# A nanobody against a bacterial PIN family toxin

The starting design is a 112-residue nanobody (VHH) whose position on its target cannot be predicted with confidence. That target is a putative PIN family toxin from a bacterial toxin-antitoxin system.

Target sequence: MKVKILQIIIDTNVLISALRSQFGTSFRLLSLIGDSRFQTNLSVALVLEYEDVSKRPALNLQLTHQEIDDVLDFLCQTASLREIFYLWRPTLRDPKDDFVLELAVESNCDYIVTFNTKDFAEAEKFGIKAIKPNELLQIIGEIK

Starting nanobody: EVQLVESGGGLVQAGGSLRLSCVASGIQIEDSRLAWYRQPPGNERDWVATIGRYRTNYADSVKGRFTVSRDNAKNTLYLQMNSLEPEDTATYYCWDISNGIWGQGTLVTVSS

Computed backbone of the complex, before any changes:
């Protein structure tokens, strides 16, 4: 029986939560990146959103731009990077949610890890489920 | 190359049952995300059901009447349709979500 590695996408709000606090499940998930139980997936569009959002002064993160760049470099080095060709799919219309869902379909992902699970209800039509960070940690057996 | 071939369509009376098959080549169906869609005459394609590695999901209009399954040994996806209604009349397509590949479709006609 082959052990299957969970394919996931980390939505930007989970990254921001991890950068804001080391005491939550988002931080714990990011600290586990590289673990053989799951594989992260990124696209250029998602990396650009990570950079744009994480560097917004209004978020008041206690990190320099260099420290943010170091985190982004780590995320890119550990992820499977995906090129996305736009597909002929009438269900992919909202640009903000569309590029995350397009990445999930292209990556053959099992989960989108996000706090905004309702925004991705349509993902189930593609066999993908949106879950919160604590739910992923439960699935991989890291927490009870 | 990925190919999907549907079969099993036909004419059936309301209240009847029919099983559609989608035979896949070029992929392993046990590792794939596959869906059934249908296109009623003169209308857009509507989502029917999706089978993933861990979950199967159905459109509300077919829940309790339709069941998706797969036979990994035959590399075949099935759609079991029970309690058919005239509104179920459509061309049914299987779809390989990851590769963007559609089958040719099989026509189901439900007479009243």

Every structure and every effect on binding described here is computed rather than measured. Each mutant is made from the best design so far, the incumbent, and ranked against it by predicted interface quality. Residues are numbered sequentially along each chain, not by an antibody scheme.

## The CDR3 and CDR2 loops

Problem: How does p.Ile97Phe, an aromatic substitution in the binder's CDR3, fare?

Solution: It ranks lower, and the starting design remains the incumbent. Neither version docks convincingly, so contacts cannot explain the difference.

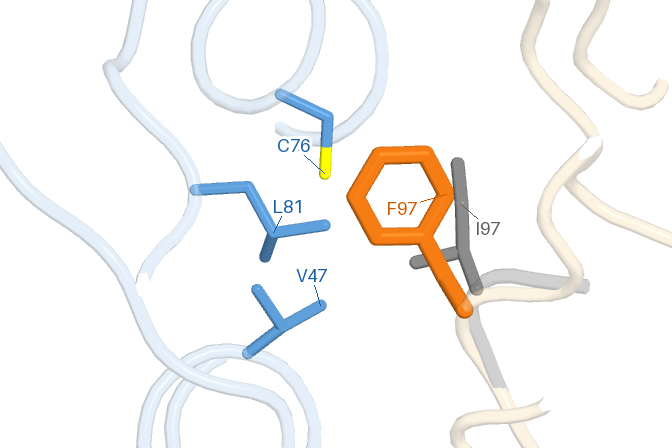
The p.Ile97Phe site, with the old binder laid onto the new pose, shows the old side chain in gray, the new in orange, and target Val47, Cys76 and Leu81 in blue. These views use one predicted model apiece and draw its polar contacts as dashes; only those that persist from model to model count as bonds in the text.

Problem: What follows from p.Arg55Phe, which trades a charge for a ring in CDR2?

Solution: This mutant ranks higher and becomes the incumbent. The previously unsettled binder now has a defined position, with Phe55 resting against target Tyr111, Gly127, Ile128 and Lys129. A neutral ring probably suits this patch, where it can lie against tyrosine and the hydrocarbon portion of lysine without charge repulsion.

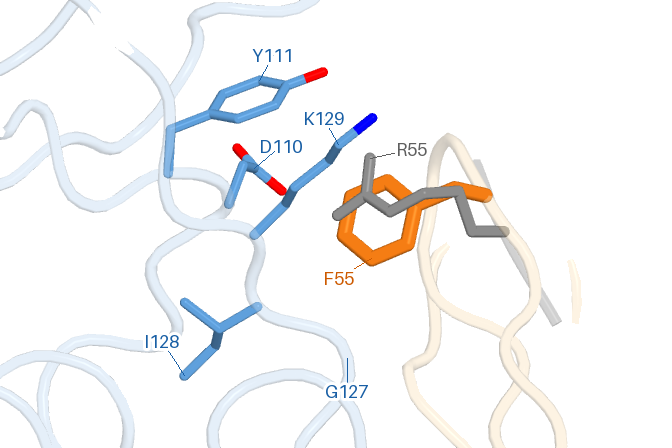
The mutation p.Arg55Phe is shown with target Asp110, Tyr111, Gly127, Ile128 and Lys129.

Problem: Where does p.Phe55Leu, at the same position, place the design?

Solution: It ranks far lower, so Phe55 stays. With leucine in place of the ring, the binder again has no dependable placement. Hydrophobicity alone appears insufficient here.

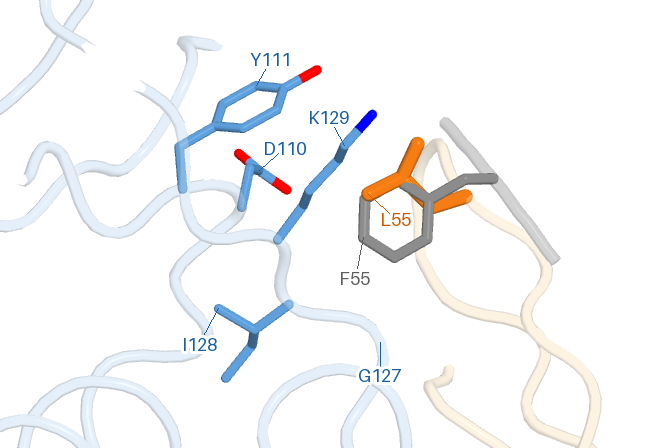
Target Tyr111, Gly127, Ile128 and Lys129 are drawn around p.Phe55Leu.

Problem: What does p.Gly100Arg do in CDR3?

Solution: The design ranks higher, and Arg100 is carried forward. Glycine makes no consistent contact, whereas arginine forms a salt bridge with target Glu106 and lies against target Arg89. These gains seem to outweigh both the like charge of Arg89 and the loss of packing between binder Arg33 and target Gly127.

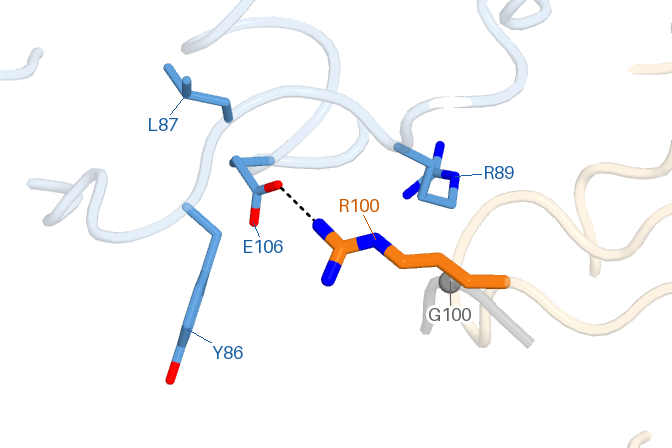
The mutation p.Gly100Arg is shown with target Tyr86, Leu87, Arg89 and Glu106.

## Along the CDR2 surface

Problem: How does p.Asn57Lys, which adds a positive charge to CDR2, compare?

Solution: It ranks lower and is dropped. Asn57 hydrogen-bonds to the backbone of target Glu124; lysine still touches that residue but substitutes a salt bridge. Elsewhere, binder Asp31 gains a salt bridge to target Lys4, while binder Arg33 and Phe55 pick up target Gly127 and Glu124, respectively. Binder Trp47, Tyr54 and Phe55 lose their respective packing against target Glu124, Lys4 and Tyr111. The new charge pairs apparently do not repay the lost hydrogen bond and disturbed aromatic contacts.

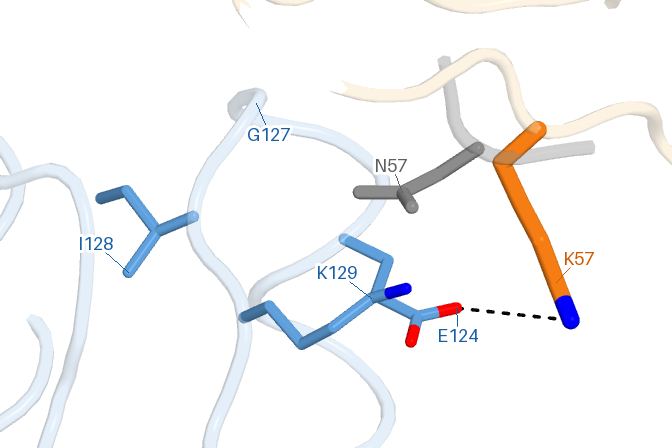
Target Glu124, Gly127, Ile128 and Lys129 are drawn around p.Asn57Lys.

Problem: What is the effect of p.Arg53Lys, which preserves a CDR2 charge?

Solution: The mutant ranks lower, leaving Arg53 in place. Arginine hydrogen-bonds to the backbone of target Asn108 and forms a salt bridge with Asp110. Lysine only grazes these residues and target Lys4, plausibly because it lacks arginine's reach and broad array of hydrogen-bond donors.

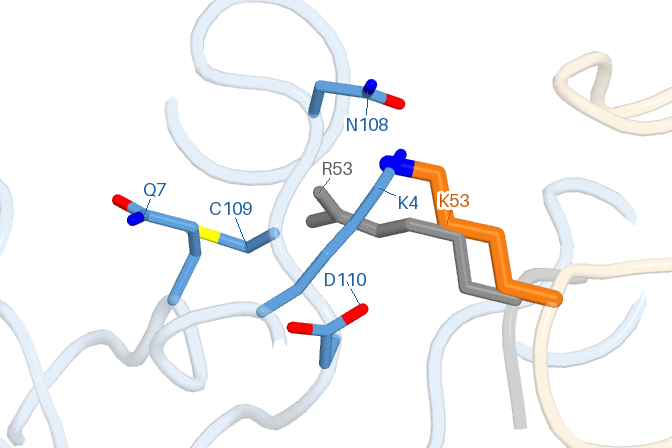
The mutation p.Arg53Lys is shown with target Lys4, Asn108 and Asp110.

Problem: How does p.Phe55Leu fare now that the binder carries Arg100?

Solution: It ranks far lower, and the incumbent stands. Phenylalanine spans target Tyr111, Gly127, Ile128 and Lys129, but leucine retains only Lys129. Both leucine mutants suggest that this patch needs a broad, flat side chain.

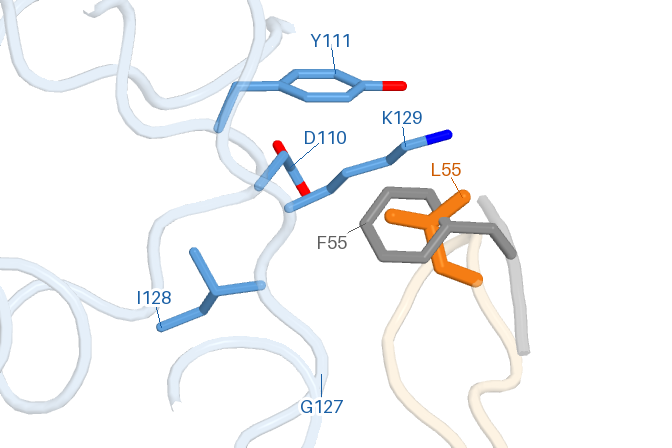
A close-up shows p.Phe55Leu beside target Tyr111, Gly127, Ile128 and Lys129.

## The base of CDR3 and the CDR1 loop

Problem: What happens with p.Trp95Gly in CDR3?

Solution: The design ranks far lower, so Trp95 is kept. Tryptophan presses against target Arg89, Leu92 and Phe126, while glycine holds no lasting contact. A new hydrogen bond from binder Arg33 to target Asn108 does not compensate. The lost nonpolar surface is a likely cause, and glycine may also loosen the loop.

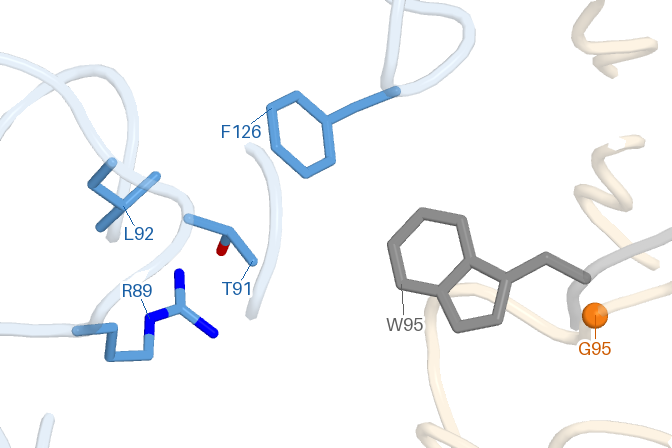
Target Arg89, Thr91, Leu92 and Phe126 are drawn around p.Trp95Gly.

Problem: What is the effect of p.Arg33Lys, which preserves a CDR1 charge?

Solution: Ranking higher, this mutant takes over as incumbent. Arginine lies against target Asn108, hydrogen-bonds to the backbones of Asn108 and Cys109, and pairs with Asp110. Lysine gives up that salt bridge but nestles against Asn108 and Gly127, hydrogen-bonding to Asn108 and to the backbones of Cys109, Phe126 and Gly127. Its compact ammonium group probably fits better among these carbonyl oxygens. Meanwhile, binder Arg100 gains contact with target Trp88, and binder Ser98 loses its hydrogen bond to target Asn108.

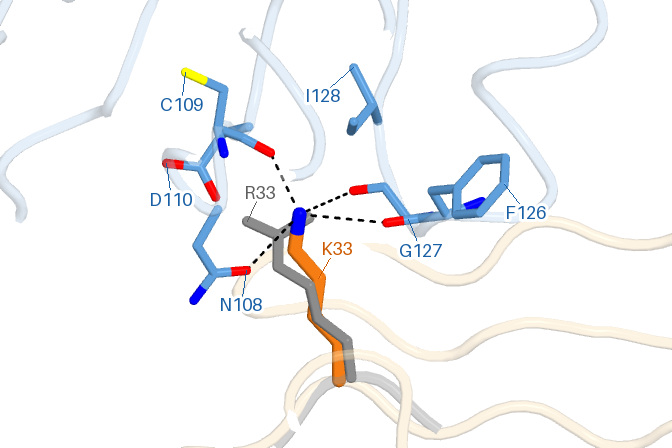
The mutation p.Arg33Lys is shown with target Asn108, Cys109, Asp110, Phe126 and Gly127.

## Polar and nonpolar positions in CDR2 and CDR3

Problem: Where does p.Asn57Ser, a shorter polar residue in CDR2, leave the design?

Solution: It ranks about level, and Asn57 stays. Like asparagine, serine touches and hydrogen-bonds to target Glu124, which may explain why it is tolerated where lysine is not. Binder Lys33 loses its bond to the target Phe126 backbone, and binder Trp47 and Thr50 come away from target Glu124 and Phe126, respectively, at no evident net cost.

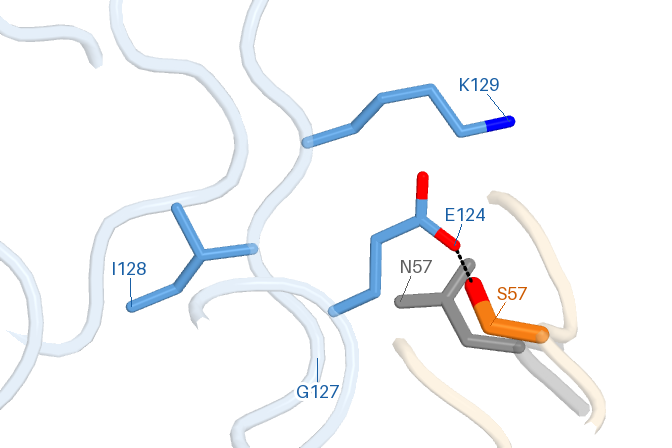
Target Glu124, Gly127, Ile128 and Lys129 are drawn around p.Asn57Ser.

Problem: How does p.Arg53His in CDR2 compare?

Solution: The ranking is essentially unchanged, and the incumbent keeps Arg53. A hydrogen bond to target Asp110 replaces arginine's salt bridge there and its bond to the Asn108 backbone. Since histidine is usually neutral, a well-placed polar contact may be enough.

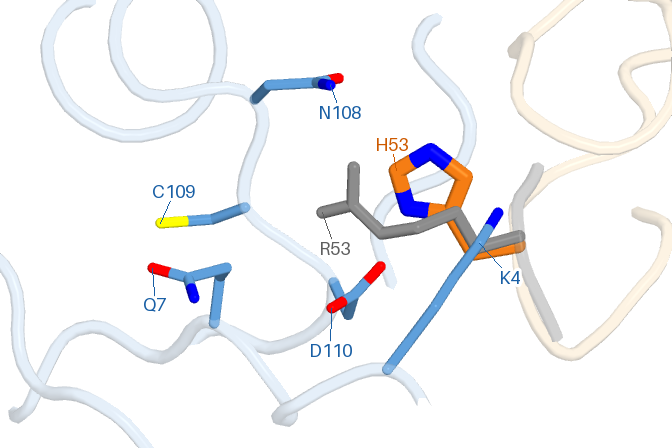
A close-up shows p.Arg53His beside target Lys4, Asn108 and Asp110.

Problem: What comes of p.Ile97Val, which shortens a CDR3 side chain by one carbon?

Solution: It ranks higher, and Val97 joins the incumbent. Both residues sit against target Phe126, so the contacts do not explain the gain. A preference for less bulk would also fit the phenylalanine result, although that comes from a binder with no reliable placement.

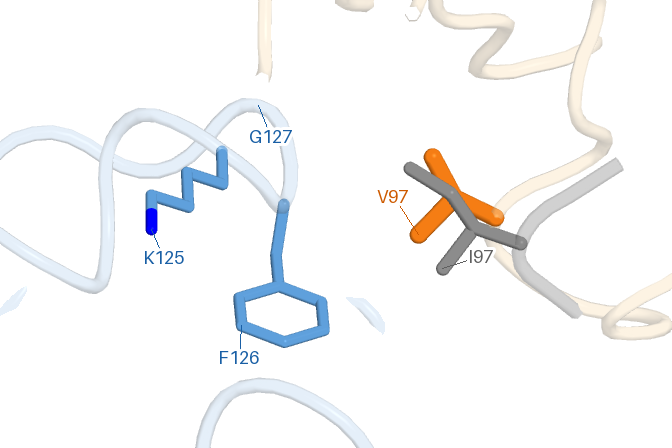
The mutation p.Ile97Val is shown with target Lys125, Phe126 and Gly127.

## The CDR1 and CDR2 face

Problem: What does p.Lys33Met, a neutral residue of similar shape, do in CDR1?

Solution: This mutant ranks far lower, so Lys33 remains. The complex can no longer be modelled with confidence. Methionine cannot donate lysine's hydrogen bonds to target Asn108, Cys109, Phe126 and Gly127, suggesting that a donor here, whether lysine or the less favored arginine, anchors the binder.

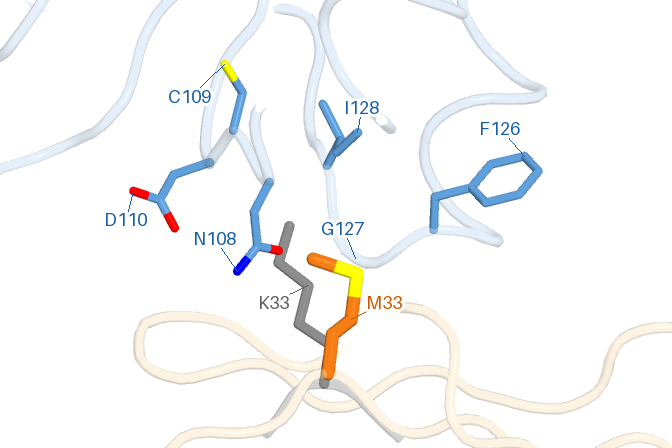
The p.Lys33Met mutant is laid onto the earlier design's pose, with target Asn108, Cys109, Phe126 and Gly127.

Problem: How does the design respond to p.Arg53Tyr in CDR2?

Solution: It ranks roughly the same and is not adopted. Tyrosine lacks arginine's salt bridge to target Asp110, but leans on target Lys4 and Asn108 and hydrogen-bonds to the latter. Binder Tyr54 exchanges packing against Lys4 for a bond to its backbone, and binder Lys33 loses packing against Asn108. Across the residues tried at position 53, a hydrogen bond seems to matter more than charge, though the lysine result comes from an earlier incumbent.

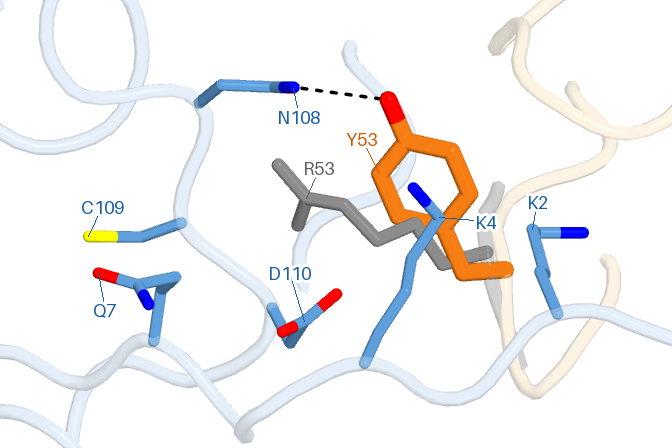
Target Lys2, Lys4, Asn108 and Asp110 are drawn around p.Arg53Tyr.

Problem: What follows from p.Tyr54Asp, which places an acidic residue in CDR2?

Solution: It ranks lower, and Tyr54 is retained. Tyrosine covers target Lys4, Leu6 and Asp110, whereas aspartate merely brushes target Leu6 and Tyr111. Binder Lys33 and Arg53 also lose their packing against target Asn108. Aspartate is probably too small for this surface, and Asp110 may repel it.

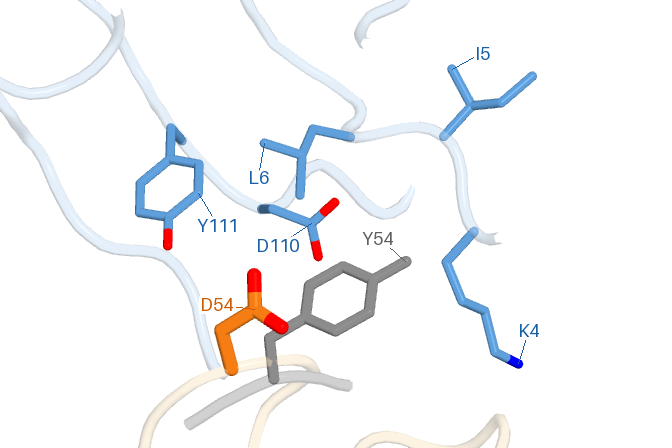
The mutation p.Tyr54Asp is shown with target Lys4, Leu6, Asp110 and Tyr111.

## The whole interface

The best design combines p.Arg33Lys, p.Arg55Phe, p.Ile97Val and p.Gly100Arg. It ranks far higher than the start and has a confidently predicted interface.

Final nanobody: EVQLVESGGGLVQAGGSLRLSCVASGIQIEDSKLAWYRQPPGNERDWVATIGRYFTNYADSVKGRFTVSRDNAKNTLYLQMNSLEPEDTATYYCWDVSNRIWGQGTLVTVSS

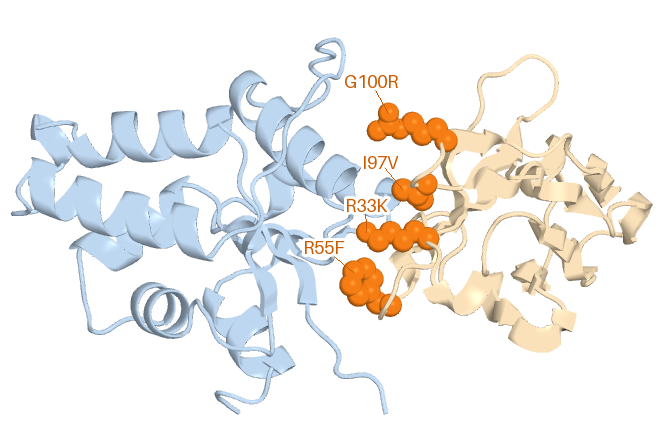
The final complex shows the target in pale blue and the binder in pale orange, with side chains that differ from the start as orange spheres.

The predictions favor a binder with a compact, charged hydrogen-bond donor supported by aromatic side chains. Binder Lys33 supplies the donor, reaching target Asn108 and the backbones of Cys109, Phe126 and Gly127. Among the binder's rings, Phe55 covers the target patch around Tyr111 and Ile128, Trp95 meets target Phe126, and Tyr54 lies over target Lys4, Leu6 and Asp110.

Around this core, the modelled interface prefers a small nonpolar residue at binder position 97. It accepts arginine, histidine or tyrosine at 53 and asparagine or serine at 57, all of which keep a hydrogen bond. Arginine is favored over glycine at 100, although it is not among the final interface contacts, leaving its role uncertain. Binder Trp47 and Thr50 also contact the target around Lys125, but neither is tested by mutation.

The predictions argue most strongly against methionine at binder position 33, leucine at 55 and glycine at 95. They also disfavor aspartate at 54 and lysine at 53 or 57, where a charge appears to be a poor substitute for close packing or a well-placed hydrogen bond.